# A nanobody against a Campylobacter TetR regulator

A glutamate stands on a helix among leucines and alanines, an acid in greasy surroundings. It belongs to our target, a TetR-family transcriptional regulator from Campylobacter.

Target sequence: MPESPKYKKSEIRCKLILDAALELFLAKGYEATSLSDIIELSGGSLSSVYKYFDNKESLFLRIIELQSKKLDERMNERMRINKDLKLREYLQEFAGIYLEFLFTPEAIKFYRLILFSGFNGALSQSPKIFLKSGVLGSPNALDEYLAAHADEFAPGRTAKSLALYFCFLLREPHFSRLLFFDEKLNFKASELIKDRIDMFLLGVKKR

Starting nanobody: EVQLVESGGGLVQAGGSLRLSCVASGIIFDESVIAWYRQPPGNERDWVATIANGRTLYADSVKGRFTVSRDNAKNTLYLQMNSLEPEDTATYYCWDLSFFIWGQGTLVTVSS

Computed backbone of the complex, before any changes:
Amino acid sequence: MPESPKYKKSEIRCKLILDAALELFLAKGYEATSLSDIIELSGGSLSSVYKYFDNKESLFLRIIELQSKKLDERMNERMRINKDLKLREYLQEFAGIYLEFLFTPEAIKFYRLILFSGFNGALSQSPKIFLKSGVLGSPNALDEYLAAHADEFAPGRTAKSLALYFCFLLREPHFSRLLFFDEKLNFKASELIKDRIDMFLLGVKKR
Amino acid sequence: EVQLVESGGGLVQAGGSLRLSCVASGIIFDESVIAWYRQPPGNERDWVATIANGRTLYADSVKGRFTVSRDNAKNTLYLQMNSLEPEDTATYYCWDLSFFIWGQGTLVTVSS
């Protein structure tokens, strides 16, 4: 599809359906959104939805995949950090970018849609797709940096696990409290970042 | 920079009418999926209406009373609210799907 700058009519129809569906899923949730609602907003016919997406579940999972990739691309563009920075300085710059991106109020709405849909058995794959993304997993830039600096860490952990632990350490419990309780905690990012880098390096760096 | 600014809120008596505006900068509404949401005091934001490519969809609670329209020359979205009821009291927000962005909101208070 993206191999050509020109879009066919079928690609435009698919985009209209995807956009309408995403908006309605965000607006009133997966269960309360009907395919008829989607078509009323997107135009076209119900047969087009079945032709391109098979059913509501497949349409939803496709949206999660596409939006997660879009968020990963936005984060990766922001994560162009100087790889020659020393470990602490790199982690400090990374943490600032990561927390700013993650706590965007606009994105929280999307995170809630994905995570809460996972409690519906039919949609249990959506959180897995999103949790493996760079947004809630670890961005590739961090994985690569830590792998290139493996000799600075105590043995026994992979660069991927170190990256995941650092991201989880940075964002919790504030991220979970916002998602599940709508609790907007008042904290200074600079103080949080320093504290979490100190805890991380004390625990994982070679002595 | 992408920005949405709502205006037109105020105090109105039940049965009255009010027209809200959402002015966009940094984006072009013509190709966007744009929505109105509202947040009643002490509650979560509820969906009100969406416009996409000249098509509209409304929450059941506002059908027949509210109308969304667009002025592309002014890059502005409107919400015409008629037959207002006290339960329509809320802060009203404009939302753009493509940029995942909210406006700052405009307060509507409907007195009985």

All structures and binding effects here are computed, and none has been measured. Numbering is sequential along each chain, with no antibody scheme. Every change is in the nanobody, and each mutant is compared with the parent, the best design so far.

## V33I and T50L

V33 in CDR1 rests on that glutamate, target E23, while T50 in CDR2 hydrogen-bonds to it and touches target L41. What happens when both become larger and greasier?

The pair is predicted to be very harmful, and no reliable complex forms. Leucine cannot make threonine's hydrogen bond, and the combined bulk may crowd this arrangement. Neither change can be blamed alone.

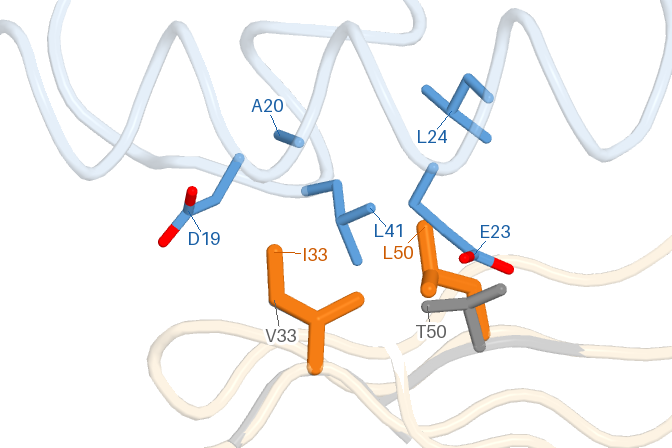
V33I and T50L overlaid near target E23 and L41, with old side chains gray, new ones orange and the target blue. In every panel, a dashed line is a polar contact in that particular model; some don't hold up in repeat predictions, and the text doesn't count them.

## R55W, L97Y and F100L

R55 in CDR2 meets target L41 and G43. In CDR3, L97 touches target D19, L22 and E23, and F100 touches L26, E106 and F110. Can the aromatic rings be redistributed?

The mutant underperforms badly in silico, with no dependable pose. The new rings may be too bulky, or the old one missed.

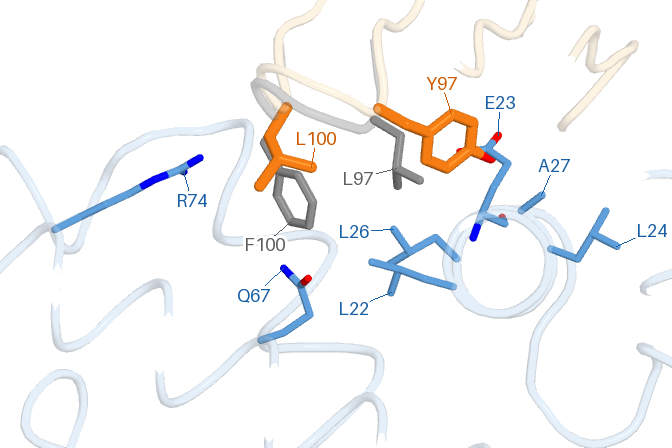
L97Y and F100L overlaid near target L22, E23 and L26.

## R55V, L97D and S98V

Beside L97, the backbone of S98 hydrogen-bonds to target R74. How do valines at 55 and 98 combine with an acid at 97?

They are computed to be strongly unfavorable, leaving the placement uncertain. D97 may be repelled by target D19 and E23.

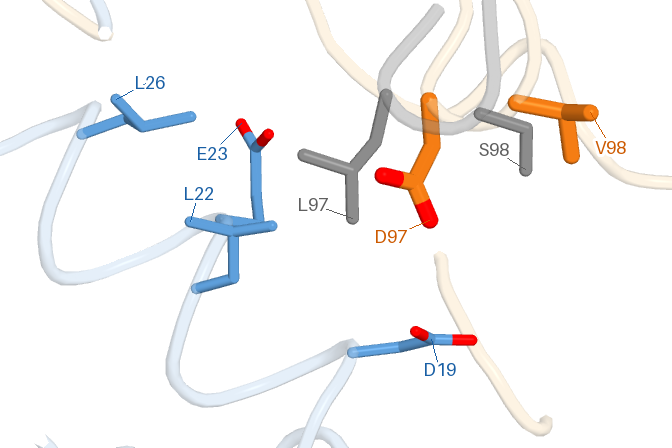
L97D and S98V overlaid near target D19, L22 and E23.

## T50R, L57Y and L97H

T50 and L97 both touch target E23, and L57 in CDR2 lies against target L24, D37 and E40. Do bigger, more polar side chains suit these acids?

This set is predicted to be very harmful and yields no trustworthy pose. Arginine complements an acid, but there may be too little room.

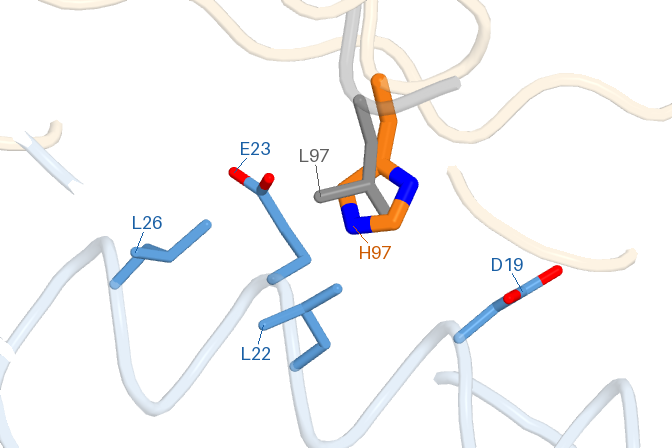
L97H overlaid near target D19, L22 and E23.

## L57A, F99D and F100K

L57 and F100 both pack against the target, while F99 has no lasting contact. What if the leucine shrinks and both rings become charges?

The mutant underperforms severely in silico and finds no clear position. Losing hydrophobic packing in two loops is a plausible cause.

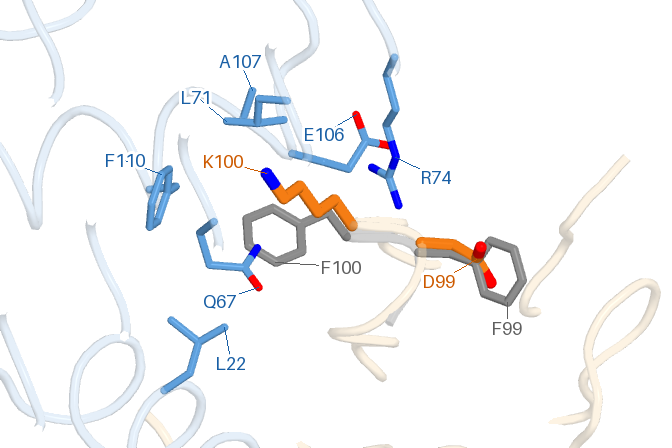
F99D and F100K overlaid near target R74, E106 and F110.

## S98D and F100D

S98 bonds to target R74, and F100 lies on target L26, E106 and F110. Is there a place for two aspartates?

They are computed to be highly unfavorable, with no convincing complex. Any attraction to R74 may be outweighed by putting an acid beside E106.

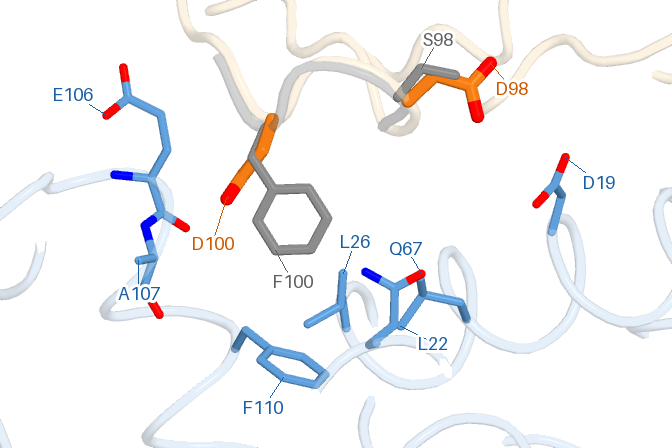
S98D and F100D overlaid near target D19, L26 and E106.

## T50K and L57I

T50 bonds to target E23, and L57 covers target L24. How does a lysine fare alongside a reshaped leucine?

The pair is predicted to be very harmful, and the pose is unresolved. Lysine may be too long, or isoleucine's early branch may fit poorly.

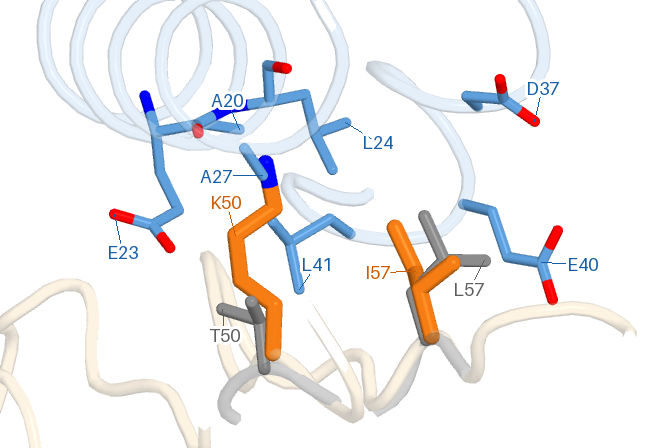
T50K and L57I overlaid near target E23, L24 and L41.

## N53W, L57F and F100H

N53 in CDR2 only brushes target L16, whereas L57 and F100 pack against leucines and acids. What do new rings at all three do?

The mutant underperforms by far in silico, without a credible pose. CDR2 may be overfilled, and histidine offers less greasy surface than phenylalanine.

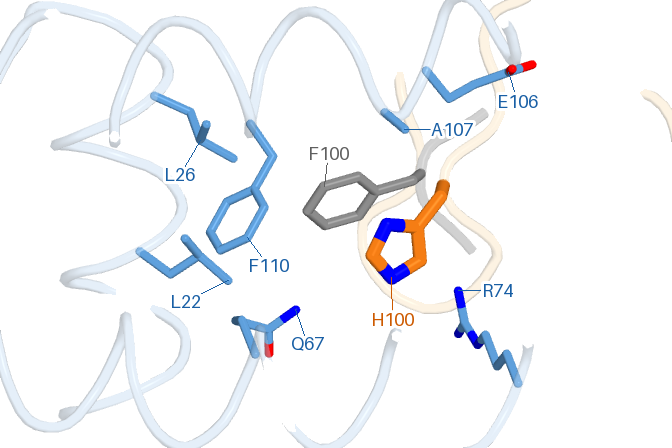
F100H overlaid near target L26, E106 and F110.

## V33L and I34T

V33 touches target E23, and I34 makes no steady contact. Does lengthening one and making the other polar matter?

The pair is predicted to be harmless, about level with the parent, which is kept. L33 reaches target D19 as well as E23, and T34 stays out of contact. T50 stops packing on E23 and L57 leaves target D37, perhaps cancelling the gain.

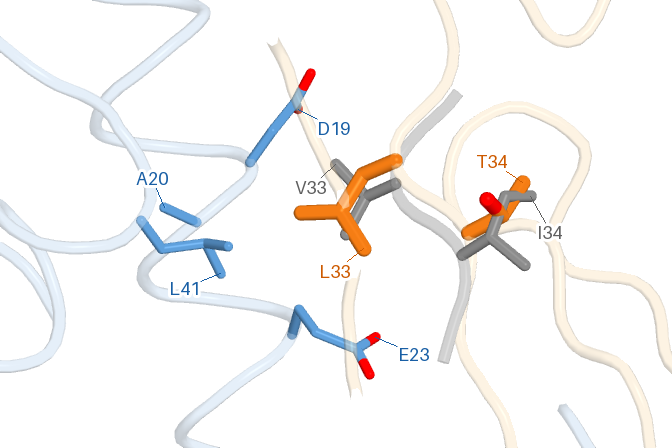
V33L and I34T near target D19, A20 and E23.

## T50R, N53R and F100N

T50 bonds to target E23, N53 grazes L16, and F100 covers L26 and F110. How do two arginines and an amide compare?

They are computed to be strongly unfavorable, and no placement is reliable. Crowding at 50 or lost packing at 100 could each be responsible.

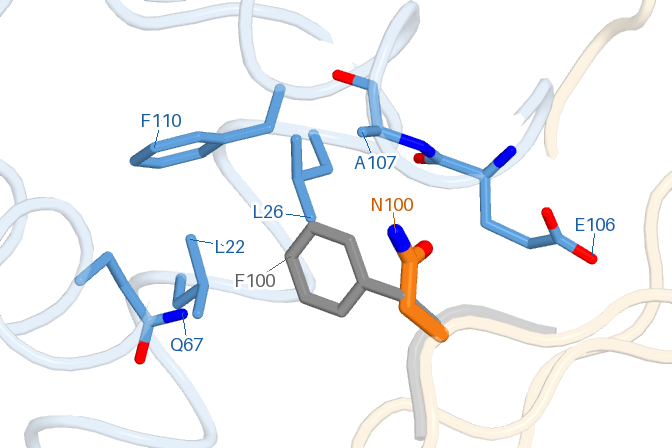
F100N overlaid near target L26, E106 and F110.

## T56F and F100I

T56 in CDR2 skims target E40 and L41, while F100 sits against target F110. Can one loop gain a ring as the other gives one up?

The exchange is predicted to be very harmful, leaving no dependable complex. Position 100 may need phenylalanine's shape as well as its greasiness, though F56 could also interfere.

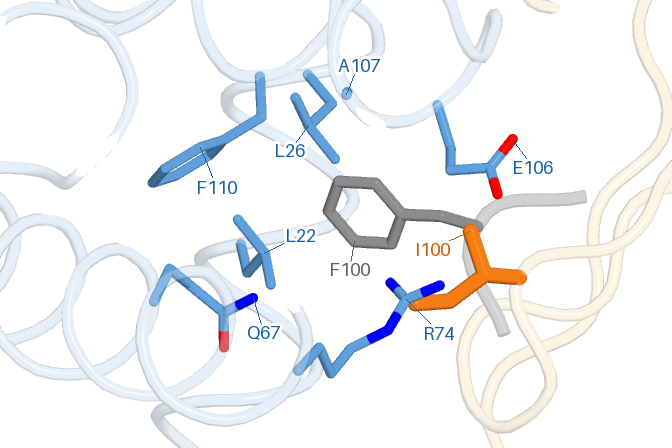
F100I near target L26, E106 and F110.

## R55K, L57Y and S98E

R55 touches target L41, L57 touches L24, and S98 bonds to R74. What follows from a different base, a ring and an acid?

The mutant underperforms in silico and adopts a different pose. K55 has no steady partner, Y57 grazes target E93, and E98 touches K188 and hydrogen-bonds to A189 and S190. These contacts lie away from the original site and apparently do not make up for it.

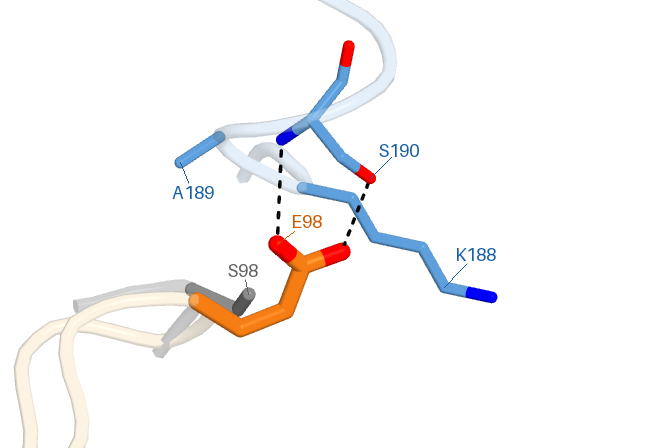
S98E near target K188, A189 and S190, with the two binders superimposed.

## T50L, A52G and L97N

T50 bonds to target E23, A52 rests on L41, and L97 touches D19, L22 and E23. What if 50 turns greasy, 52 loses its side chain and 97 turns polar?

The combination is computed to be strongly favorable and becomes the parent. The pose shifts, with L50 packing on target E23, L24 and L41, and G52 only brushing L41. N97 still touches target L22 and hydrogen-bonds to Q67 and, through backbone, to K70. Nanobody E31 gains target I12 and K15, and V33 moves from E23 toward A20, while Y37 and W47 give up some packing.

Glycine may make room for L50, which fared badly alongside V33I, and a neutral amide may suit the polar surroundings of 97. No mutant separates these contributions.

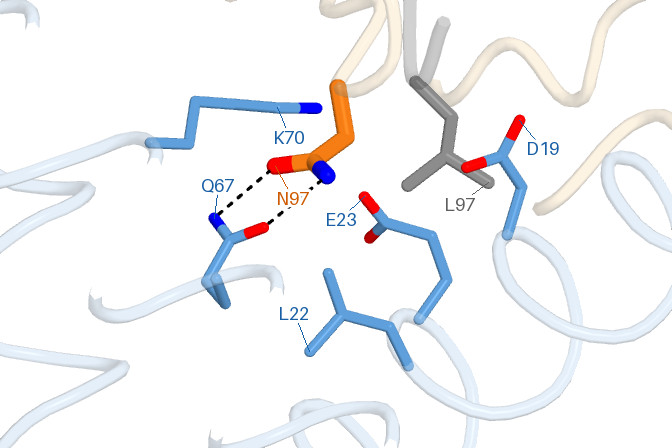
L97N near target L22, Q67 and K70, with the two binders superimposed.

## E31D, L57A and S98G

In this parent, E31 in CDR1 touches target I12 and makes a backbone bond with K15. L57 packs on target L41, and S98 hydrogen-bonds to K15 and D19. Can all three be shortened?

The trimming is predicted to be very harmful, with no clear pose. Reduced packing and the loss of serine's hydroxyl probably contribute.

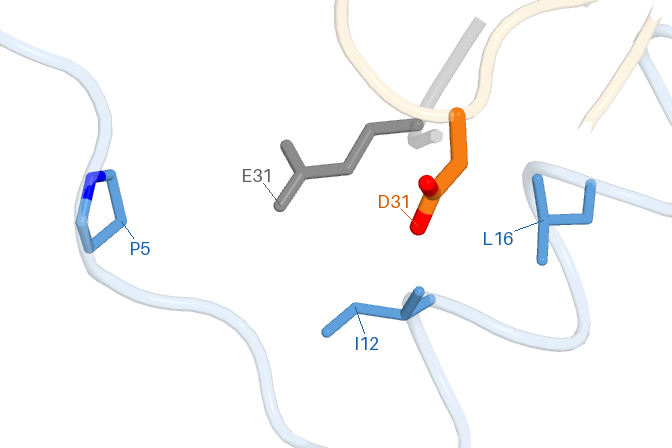
E31D near target P5, I12 and L16.

## L50D, N53S and N97T

L50 lies on target E23, L24 and L41, N53 pairs its backbone with L41's, and N97 bonds to Q67. How do an acid and two hydroxyls serve instead?

The mutant underperforms heavily in silico and cannot be placed reliably. D50 would bring negative charge beside E23, and T97 may fall short of Q67.

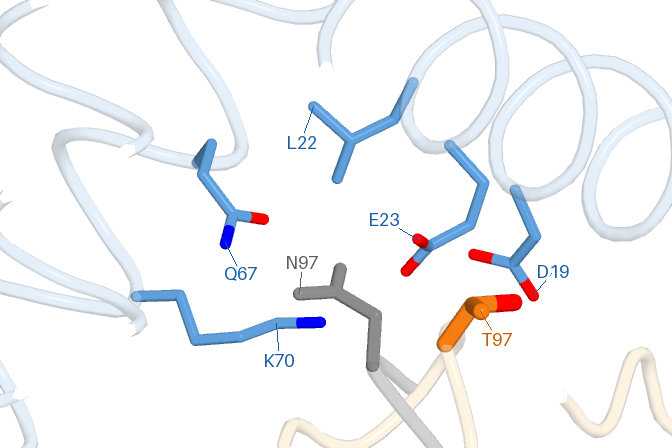
N97T overlaid near target L22, Q67 and K70.

## I51S, L57S and S98G

I51 brushes target L41, L57 packs against it, and S98 bonds to K15 and D19. What do smaller residues do here?

They are computed to be highly unfavorable, giving no convincing complex. Serines probably cover L41 poorly, and glycine may loosen CDR3.

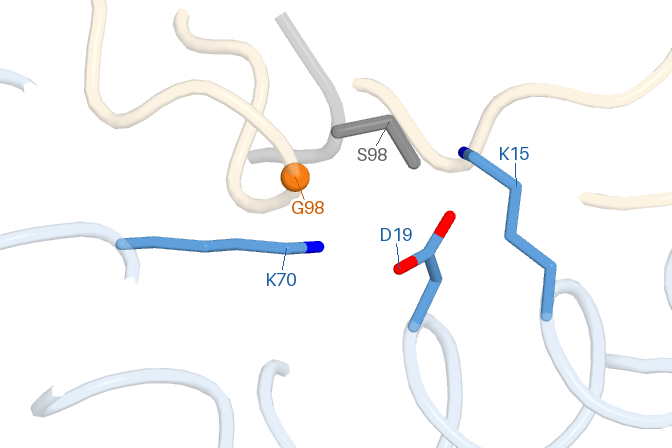
S98G near target K15, D19 and K70.

## V33I and I51V

V33 now touches target D19 and A20, and I51 only skims L41. What comes of moving a methyl group from one to the other?

The mutant outperforms the parent in silico, and both changes are kept. I33 adds target L16 and L41 to valine's contacts, while V51 remains marginal. That points to I33, though it is not tested alone. V33I also appears in a poor mutant of the starting design, so its value may depend on the shifted pose.

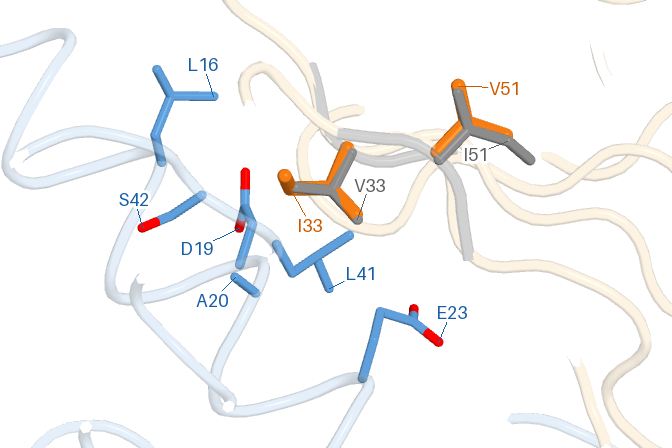
V33I and I51V near target L16, A20 and L41.

## What the target wants

The best design carries V33I, T50L, I51V, A52G and L97N, and is predicted to be far better than the start.

Final nanobody: EVQLVESGGGLVQAGGSLRLSCVASGIIFDESIIAWYRQPPGNERDWVALVGNGRTLYADSVKGRFTVSRDNAKNTLYLQMNSLEPEDTATYYCWDNSFFIWGQGTLVTVSS

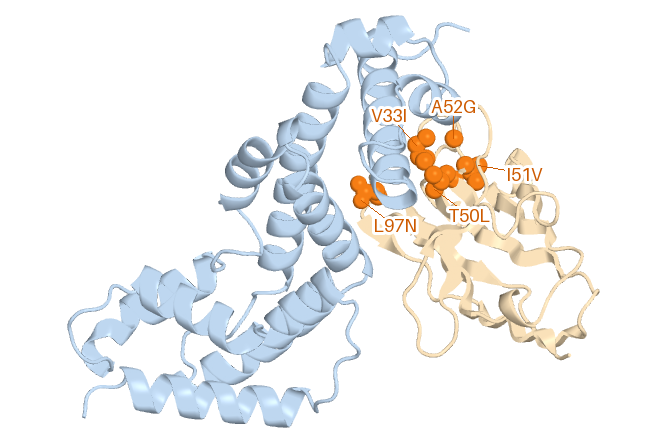
The final complex, with the target pale blue, the binder pale orange and side chains that differ from the start as orange spheres.

The predictions favor aliphatic cover for target L16, A20, L24 and L41, supplied by nanobody I33, L50 and L57, with glycine at 52. Target E23 takes hydrogen bonds from the neutral framework residues Y37 and W95. The backbone of nanobody residues 53 to 55 pairs with target E40 and L41, and salt bridges join R55 to target E40 and E44 to target R112.

In CDR3, they favor small, neutral hydrogen-bonding residues, N97 for target Q67 and S98 for K15, followed by F100 against target K70, L71, R74 and E106.

They disfavor a charge at 50, an acid or ring at 97, and replacing L57, S98 or F100. Those changes are all tested in combinations, so each warning is an inference about a shared result.